# Tuning a minibinder along the edge of an aminopeptidase strand

The starting design is a 74-residue minibinder that rests a helix, a strand and the following loop against its target, a bacterial Peptidase M17 leucyl aminopeptidase N-terminal domain-containing protein.

Target sequence: MASWTRSASTCAPAREPPPKMQIREASDPVEALDADVLVLFHLEDEPAPRGRLGWVDWVLCGAVSRLRARGKFGGERGANVLLSPSGKFRARMILVIGLGRQAELSMVALYRLSYRAAHTILALGCTQVAMEPPFRAFPREAPTRIRQAFLEGFTAELSRGRPDASFSVSVLSPPNGP

Starting binder: SDEEELSAELDRALNSGEIAKFSAEDKQIAKDAIKSALKNKIDLHFIIVDPNGDGFLEVKVDADKGEVSLEVIQ

Folding the sequences together gives this model.
Amino acid sequence: MASWTRSASTCAPAREPPPKMQIREASDPVEALDADVLVLFHLEDEPAPRGRLGWVDWVLCGAVSRLRARGKFGGERGANVLLSPSGKFRARMILVIGLGRQAELSMVALYRLSYRAAHTILALGCTQVAMEPPFRAFPREAPTRIRQAFLEGFTAELSRGRPDASFSVSVLSPPNGP
Amino acid sequence: SDEEELSAELDRALNSGEIAKFSAEDKQIAKDAIKSALKNKIDLHFIIVDPNGDGFLEVKVDADKGEVSLEVIQ
């Protein structure tokens, strides 16, 4: 004779509140990223936007290249440009931040850039952020080191500036190749 | 309220002169960014580029003084 004991099951465990800072990896095309803002960086030493920024520039009819031609934005350290998505991007705006000249960049400068970027995000009132860390500016550094250092400063400053807000940061992987 | 007065003042500025020619999307982005920067008391300086037009709108917010500057760059 088999015996059977029925245990009482408990209700589903209480849901944990969502974390105030969520970071995820993104492999989607930049057009498909759903965010308040898409953040990209422009190096002053490069005569034209390149990589993902070069693609955005192309899709937006040379918006960044036209600013460069007018001398209004050449990738100078800390300069900001906002681009309207014009129905081409799911992000509600595109922020391009100047890196300055490559020779003047260091890991300390990367930290300061991350704080400045976070201050701009806080000023814009954005909480859903998509971004590509400035990998191209540090060709001798491991991409994981650049990502980790930038996000450490960036997310810490967001949380400090708006401790009650929930942030989502979708981070694009480095482009393929050397 | 002060927020309503600011919003109305921004609407007037963004719909006057050469700025009126910018798209509704560009003007809304500028308005929201300015209001946010003033509320959060964080300085903001940026250029809005209309991908379909020739113009640029330079926006500067001095949050400490509560000053906003709008300039069309041709």
């Amino acid at each position: 004779m088999a015996s059977w004991t029925r245990s009482a099951s408990t209700c589903a465990p209480a849901r944990e509140p969502p974390p105030k800072m969520q970071i995820r990896e993104a492999s989607d095309p930049v057009e498909a990223l759903d965010a308040d803002v898409l953040v990209l960086f422009h190096l002053e030493d490069e005569p034209a936007p390149r990589g993902r920024l070069g693609w955005v520039d192309w899709v937006l009819c040379g918006a960044v290249s036209r600013l460069r031609a007018r001398g209004k934005f050449g990738g100078e350290r800390g300069a900001n440009v906002l681009l309207s998505p014009s129905g081409k991007f799911r992000a509600r705006m595109i922020l391009v931040i100047g890196l300055g000249r490559q020779a003047e960049l260091s890991m300390v400068a990367l930290y300061r850039l991350s704080y400045r970027a976070a201050h701009t995000i806080l000023a814009l009132g954005c909480t859903q952020v998509a971004m590509e860390p400035p990998f191209r500016a540090f060709p001798r550094e491991a991409p994981t080191r650049i990502r980790q250092a930038f996000l450490e400063g960036f997310t810490a400053e967001l949380s400090r500036g708006r401790p009650d807000a929930s942030f989502s940061v979708s981070v694009l992987s480095p482009p393929n190749g050397p | 309220s002060d927020e309503e007065e600011l919003s109305a003042e921004l609407d007037r500025a963004l719909n006057s002169g050469e700025i009126a020619k910018f798209s509704a999307e560009d003007k809304q982005i500028a308005k929201d960014a300015i209001k946010s920067a003033l509320k959060n008391k964080i300085d903001l300086h940026f250029i809005i580029v209309d991908p379909n037009g020739d113009g640029f709108l330079e926006v500067k917010v001095d949050a400490d003084k509560g000053e906003v500057s709008l300039e069309v760059i041709q």

The binder's first strand makes backbone hydrogen bonds to target Asn80 and Leu82. Its second helix stretches from target Ser84 to a helix end around Ala123, while the loop after the strand meets target Arg66.

All structures and outcomes here come from computation, and none was measured in an experiment. Each variant makes one swap in the parent, the best design so far.

## 1. What does Leu44Tyr do in the first strand?

Predicted affinity falls, so leucine stays. Binder Leu44 nestles against target Leu124, whereas tyrosine meets Ala123 instead. Hydrogen bonds from binder Ser36 to target Gly125 and from binder His45 to target Asn80 also disappear, suggesting that the larger ring unsettles its surroundings.

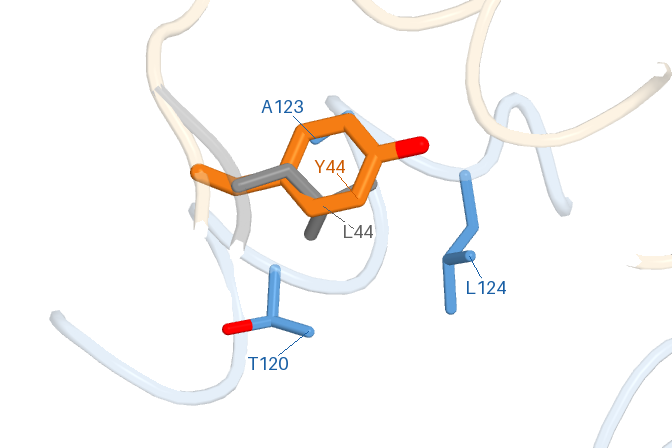
Leu44Tyr, with the old side chain in gray, the new one in orange, and target Thr120, Ala123 and Leu124 in blue. These views use one predicted model apiece and draw its polar contacts as dashes; the text counts only contacts that most of the models share.

## 2. How does Ala37Thr fare in the second helix?

Computed binding is about the same, and the parent keeps alanine. Either residue makes a backbone hydrogen bond with target Ala123. There seems to be room for threonine's small branch, though it adds no contact.

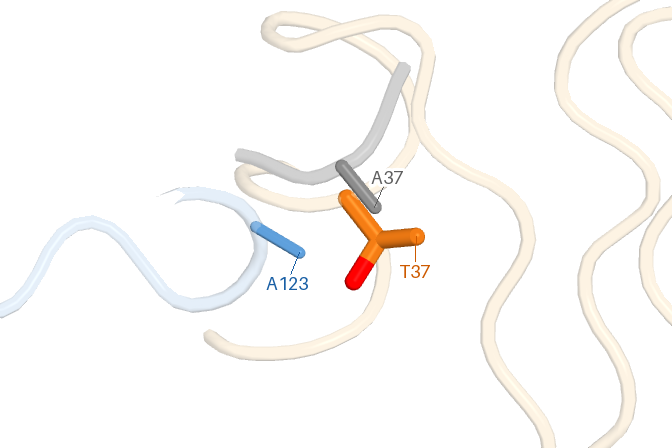
Ala37Thr beside target Ala123.

## 3. What about Ala37His at the same spot?

Predicted affinity drops sharply, and the swap is discarded. Histidine presses against target Ala123 and Leu124, but the backbone bond to Ala123 is gone. The ring probably prevents the close approach that alanine and threonine both allow.

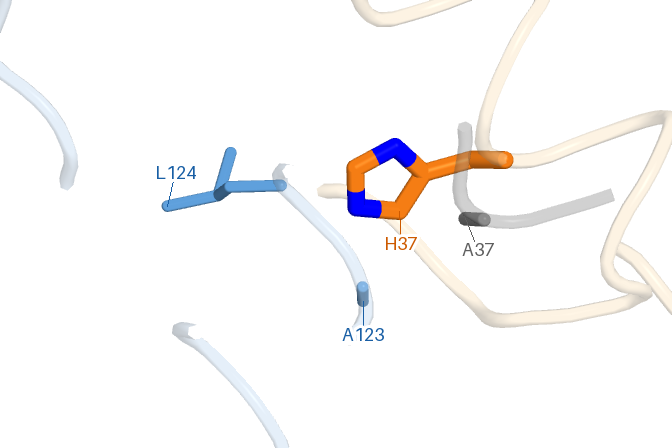
Ala37His with target Ala123 and Leu124.

## 4. What happens with Asn40Met, further along the helix?

Predicted affinity rises substantially, and Met40 joins the parent. Asparagine hydrogen-bonds to the backbone of target Leu122; methionine gives that up and lies against target Arg162. Arginine has a hydrocarbon stem beneath its charged tip, and covering it may be worth more than a polar bond that competes with water.

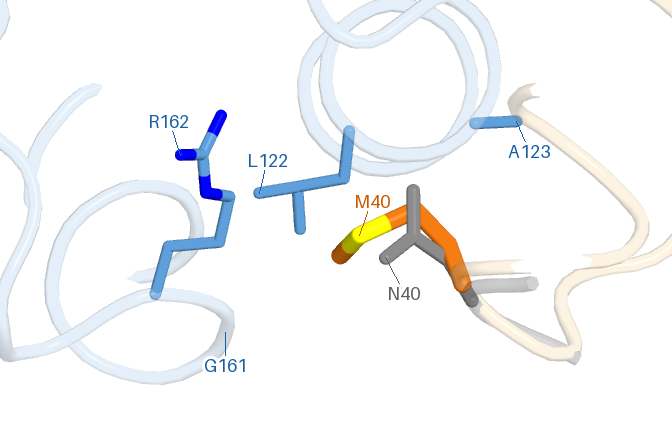
Asn40Met among target Leu122, Ala123, Gly161 and Arg162.

## 5. Does Ile48Leu matter in the first strand?

This variant outperforms the parent in silico and replaces it. Isoleucine only grazes target Leu82, while leucine settles against it. The two are equal in size, so the gain likely comes from shape: leucine branches one carbon further from the backbone.

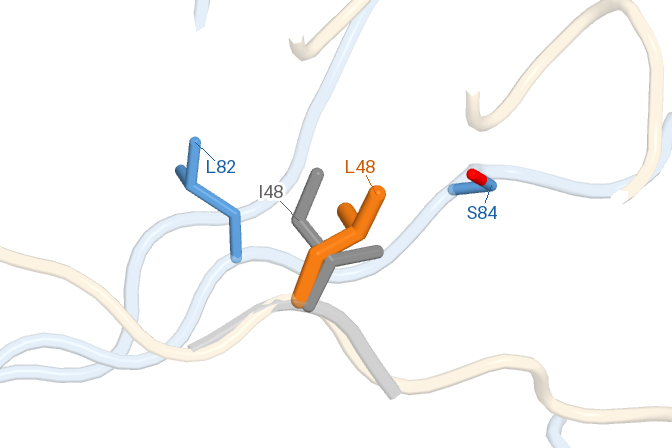
Ile48Leu near target Leu82 and Ser84.

## 6. How does the loop respond to Asp54Pro?

Predicted affinity holds steady, and Asp54 stays. The residue's backbone hydrogen bond moves from target Arg70 to Arg66, and the binder shifts its seat. Binder Glu25 loses its contacts with target Ser84 through Ser86, while binder Asp26 and Ile29 gain some there, perhaps in compensation.

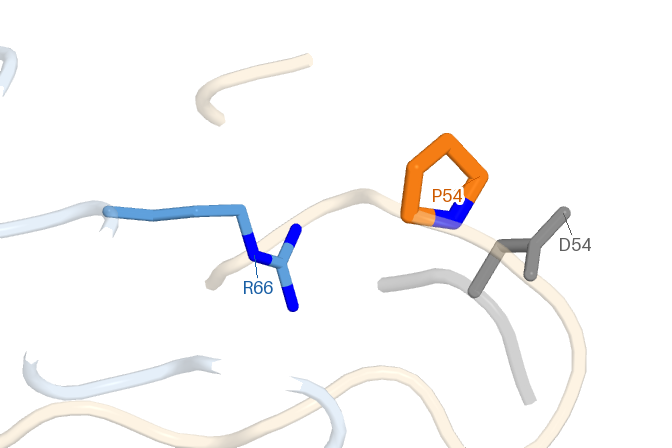
Asp54Pro near target Arg66, with the old binder overlaid on the new pose.

## 7. What follows from Ser36Ile in the second helix?

Computed binding goes down steeply, so serine is retained. Binder Ser36 hydrogen-bonds to the backbone of target Ala123 and Gly125 and touches Leu124. Isoleucine merely leans on Ala123. A helix end exposes backbone groups that need polar partners, which plausibly explains why a small hydroxyl suits this site better than a greasy branch.

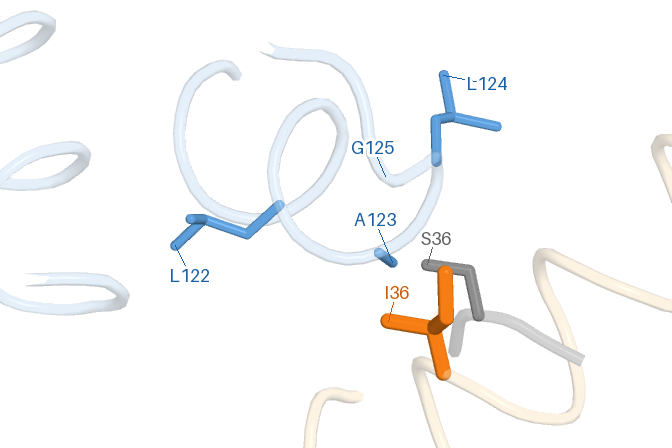
Ser36Ile against target Leu122, Ala123, Leu124 and Gly125.

## 8. What is the effect of Ile42Lys, between helix and strand?

The variant ties with the parent by the score and is not carried forward. Lysine covers target Leu122 and Ala123 just as isoleucine does. Its long carbon chain presumably supplies the contact while the charge stays in water.

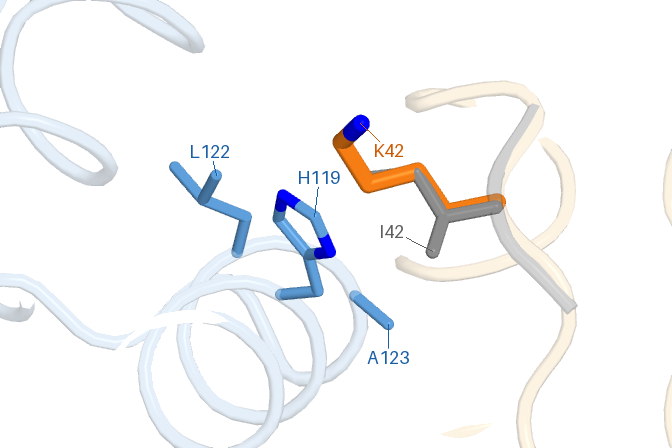
Ile42Lys with target His119, Leu122 and Ala123.

## 9. Where does the loop swap Pro51Ser lead?

Computed binding hardly moves, and proline remains. Proline touches target Leu60 and bonds through its backbone to Arg66, whereas serine only brushes Ser84 and Ser86. Binder Asp50 also loses its bond to Arg66, but a new salt bridge from binder Asp54 to that arginine may offset the losses.

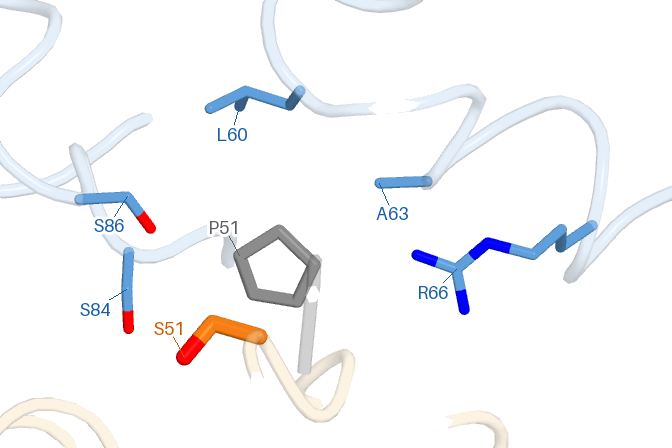
Pro51Ser amid target Leu60, Ala63, Arg66, Ser84 and Ser86.

## 10. And Gly53Val, in the same loop?

Predicted affinity increases, and Val53 enters the parent. Both residues make a backbone hydrogen bond to target Arg66, and valine's side chain adds no contact of its own.

The differences lie elsewhere. Binder Val49 gains a backbone bond with target Ser84, and binder Asp50 and Pro51 settle against target Ser84 and Ser86 respectively, while binder Glu25 loses its hold on that stretch. Valine is less flexible than glycine and may favor a loop shape that extends the strand pairing.

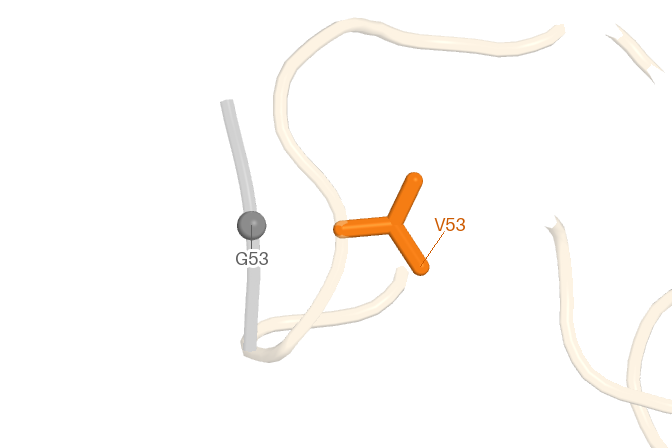
Gly53Val, with no target residue near enough to be drawn.

## 11. How does Asp54Pro behave beside Val53?

Predicted affinity is essentially unchanged, so the parent stands. Binder Asp54 now forms a salt bridge with target Arg70, and proline has no lasting contact at all. The bridge appears to contribute little on balance, as is common for charge pairs exposed to water.

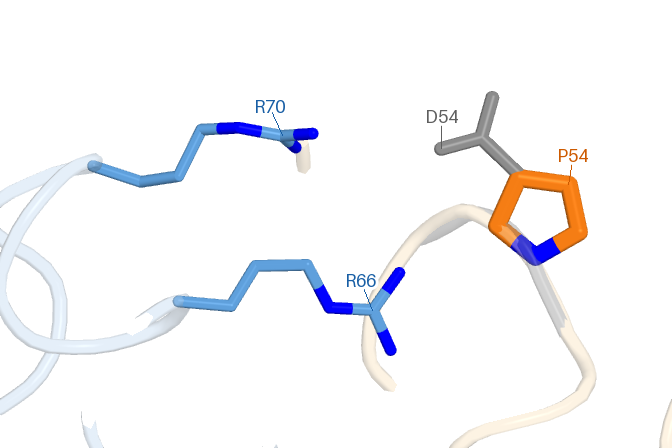
Asp54Pro with target Arg66 and Arg70.

## 12. What does shortening a helix side chain with Glu25Asp do?

Computed binding stays level, and glutamate is kept. In this parent, Glu25 only skims target Ser84, Pro85 and Ser86, and aspartate makes no stable contact. There is apparently little here to lose.

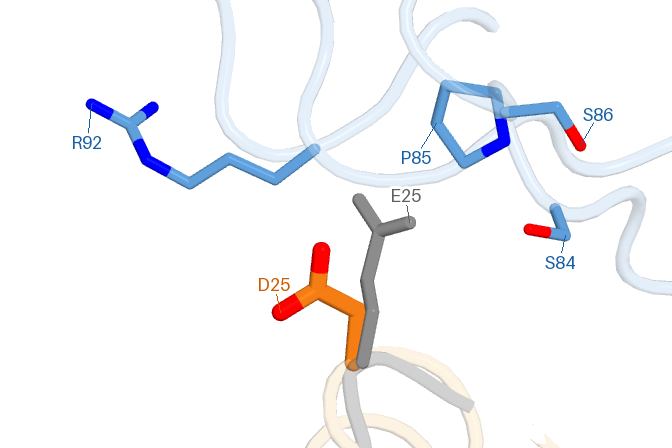
Glu25Asp near target Ser84, Pro85, Ser86 and Arg92.

## 13. How does Phe56Glu play out in the second strand?

It is neither superior nor inferior by the score, and Phe56 stays. The ring lies across target Arg66, Leu67, Arg70 and Lys72. Glutamate keeps the Leu67 contact and forms a salt bridge with Arg70, while binder Asp54 loses its own. This positively charged patch seems to accept either an aromatic cover or an opposite charge.

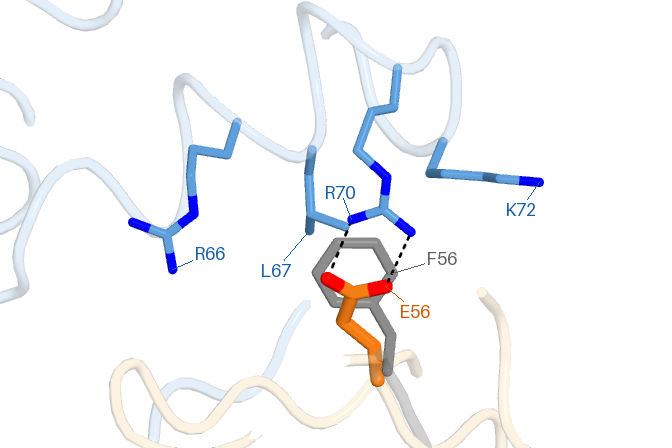
Phe56Glu facing target Arg66, Leu67, Arg70 and Lys72.

## 14. What comes of a ring in the first strand, with Leu48Tyr?

The variant matches the parent in silico and is set aside. Tyrosine keeps leucine's contact with target Leu82 and also reaches Ser84. Binder Asp26 loses its hydrogen bond to that serine, so the two changes may cancel.

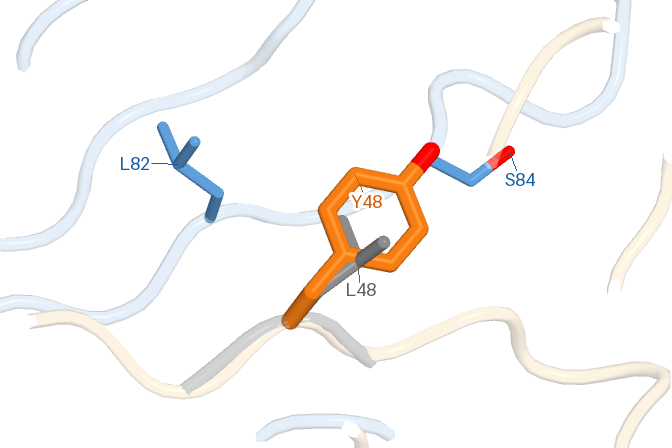
Leu48Tyr beside target Leu82 and Ser84.

## 15. What about the larger Leu48Trp?

Predicted affinity again shows no real change, and leucine remains. Tryptophan spreads beyond target Leu82 to Leu83, Ser84 and Met93, and binder Asp26 again loses its bond to Ser84. Leucine, tyrosine and tryptophan all sit against Leu82, which seems to count for more than added bulk.

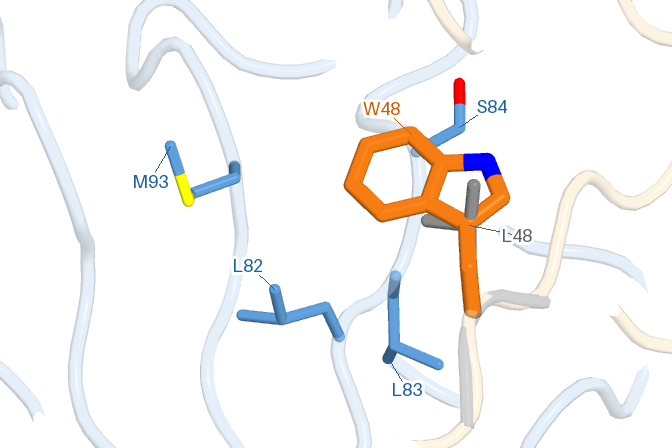
Leu48Trp with target Leu82, Leu83, Ser84 and Met93.

## 16. Does the neighboring swap Ile47Val make a difference?

Computed binding is much as before, and isoleucine stays. The shorter valine loses touch with target Lys72 but preserves the backbone hydrogen bonds with Asn80 and Leu82. This position probably contributes mainly through strand pairing, which suits both residues.

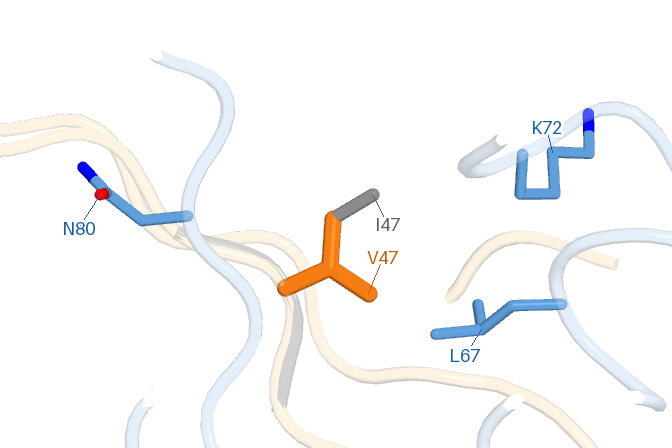
Ile47Val near target Leu67, Lys72 and Asn80.

## 17. What does Gly55Tyr do in the loop?

Predicted affinity stays flat, and glycine is retained. Glycine lies at the fringe of target Arg66 and Arg70, and even tyrosine only grazes Arg70. Binder Asp54 trades its salt bridge with Arg70 for a backbone hydrogen bond. The ring apparently finds little to hold.

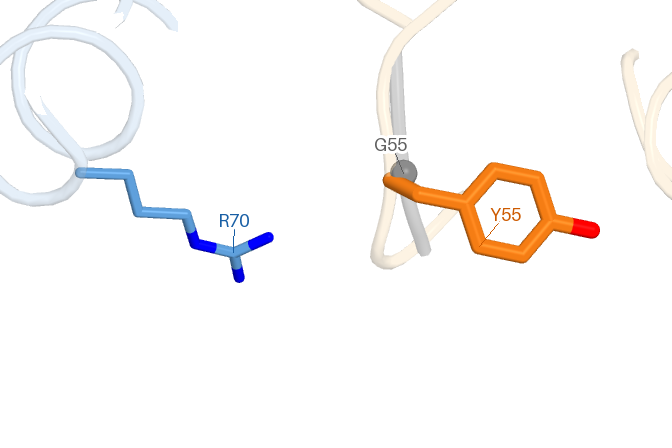
Gly55Tyr beside target Arg70.

## What this target wants from a binder

The best design carries Asn40Met, Ile48Leu and Gly53Val. Its predicted affinity is far above that of the start, and its interface is modelled with confidence.

Final binder: SDEEELSAELDRALNSGEIAKFSAEDKQIAKDAIKSALKMKIDLHFILVDPNVDGFLEVKVDADKGEVSLEVIQ

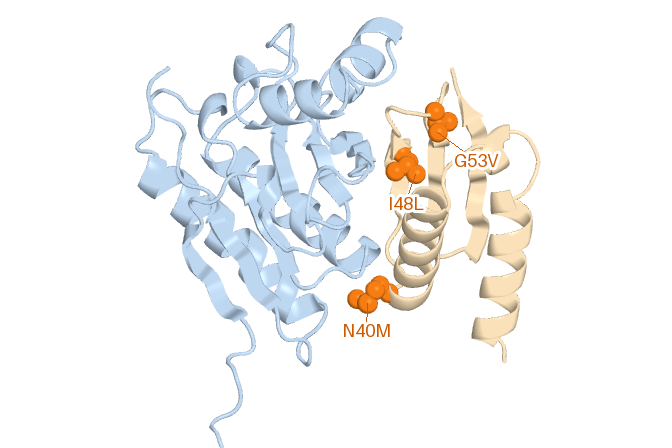
The final complex, with the target in pale blue, the binder in pale orange, and the changed side chains Met40, Leu48 and Val53 as orange spheres.

The predictions favor a binder strand that pairs, through positions 47 and 49, with the backbone of target Asn80, Leu82 and Ser84. Binder position 48 needs a side chain that reaches target Leu82: leucine suffices, and aromatic rings bring no further gain. In the following loop, valine is preferred to glycine at 53, probably for its effect on backbone shape.

Around the target's helix end, from Leu122 to Gly125, they favor a small hydrogen-bonding serine at binder position 36, a compact alanine or threonine at 37, leucine at 44, and a flexible, nonpolar methionine at 40 that reaches target Arg162. Binder positions 25, 42, 51, 54, 55 and 56 tolerate the swaps tried. What the predictions advise against is bulk close to that helix end, where Ile36, His37 and Tyr44 each cost hydrogen bonds to the target's backbone.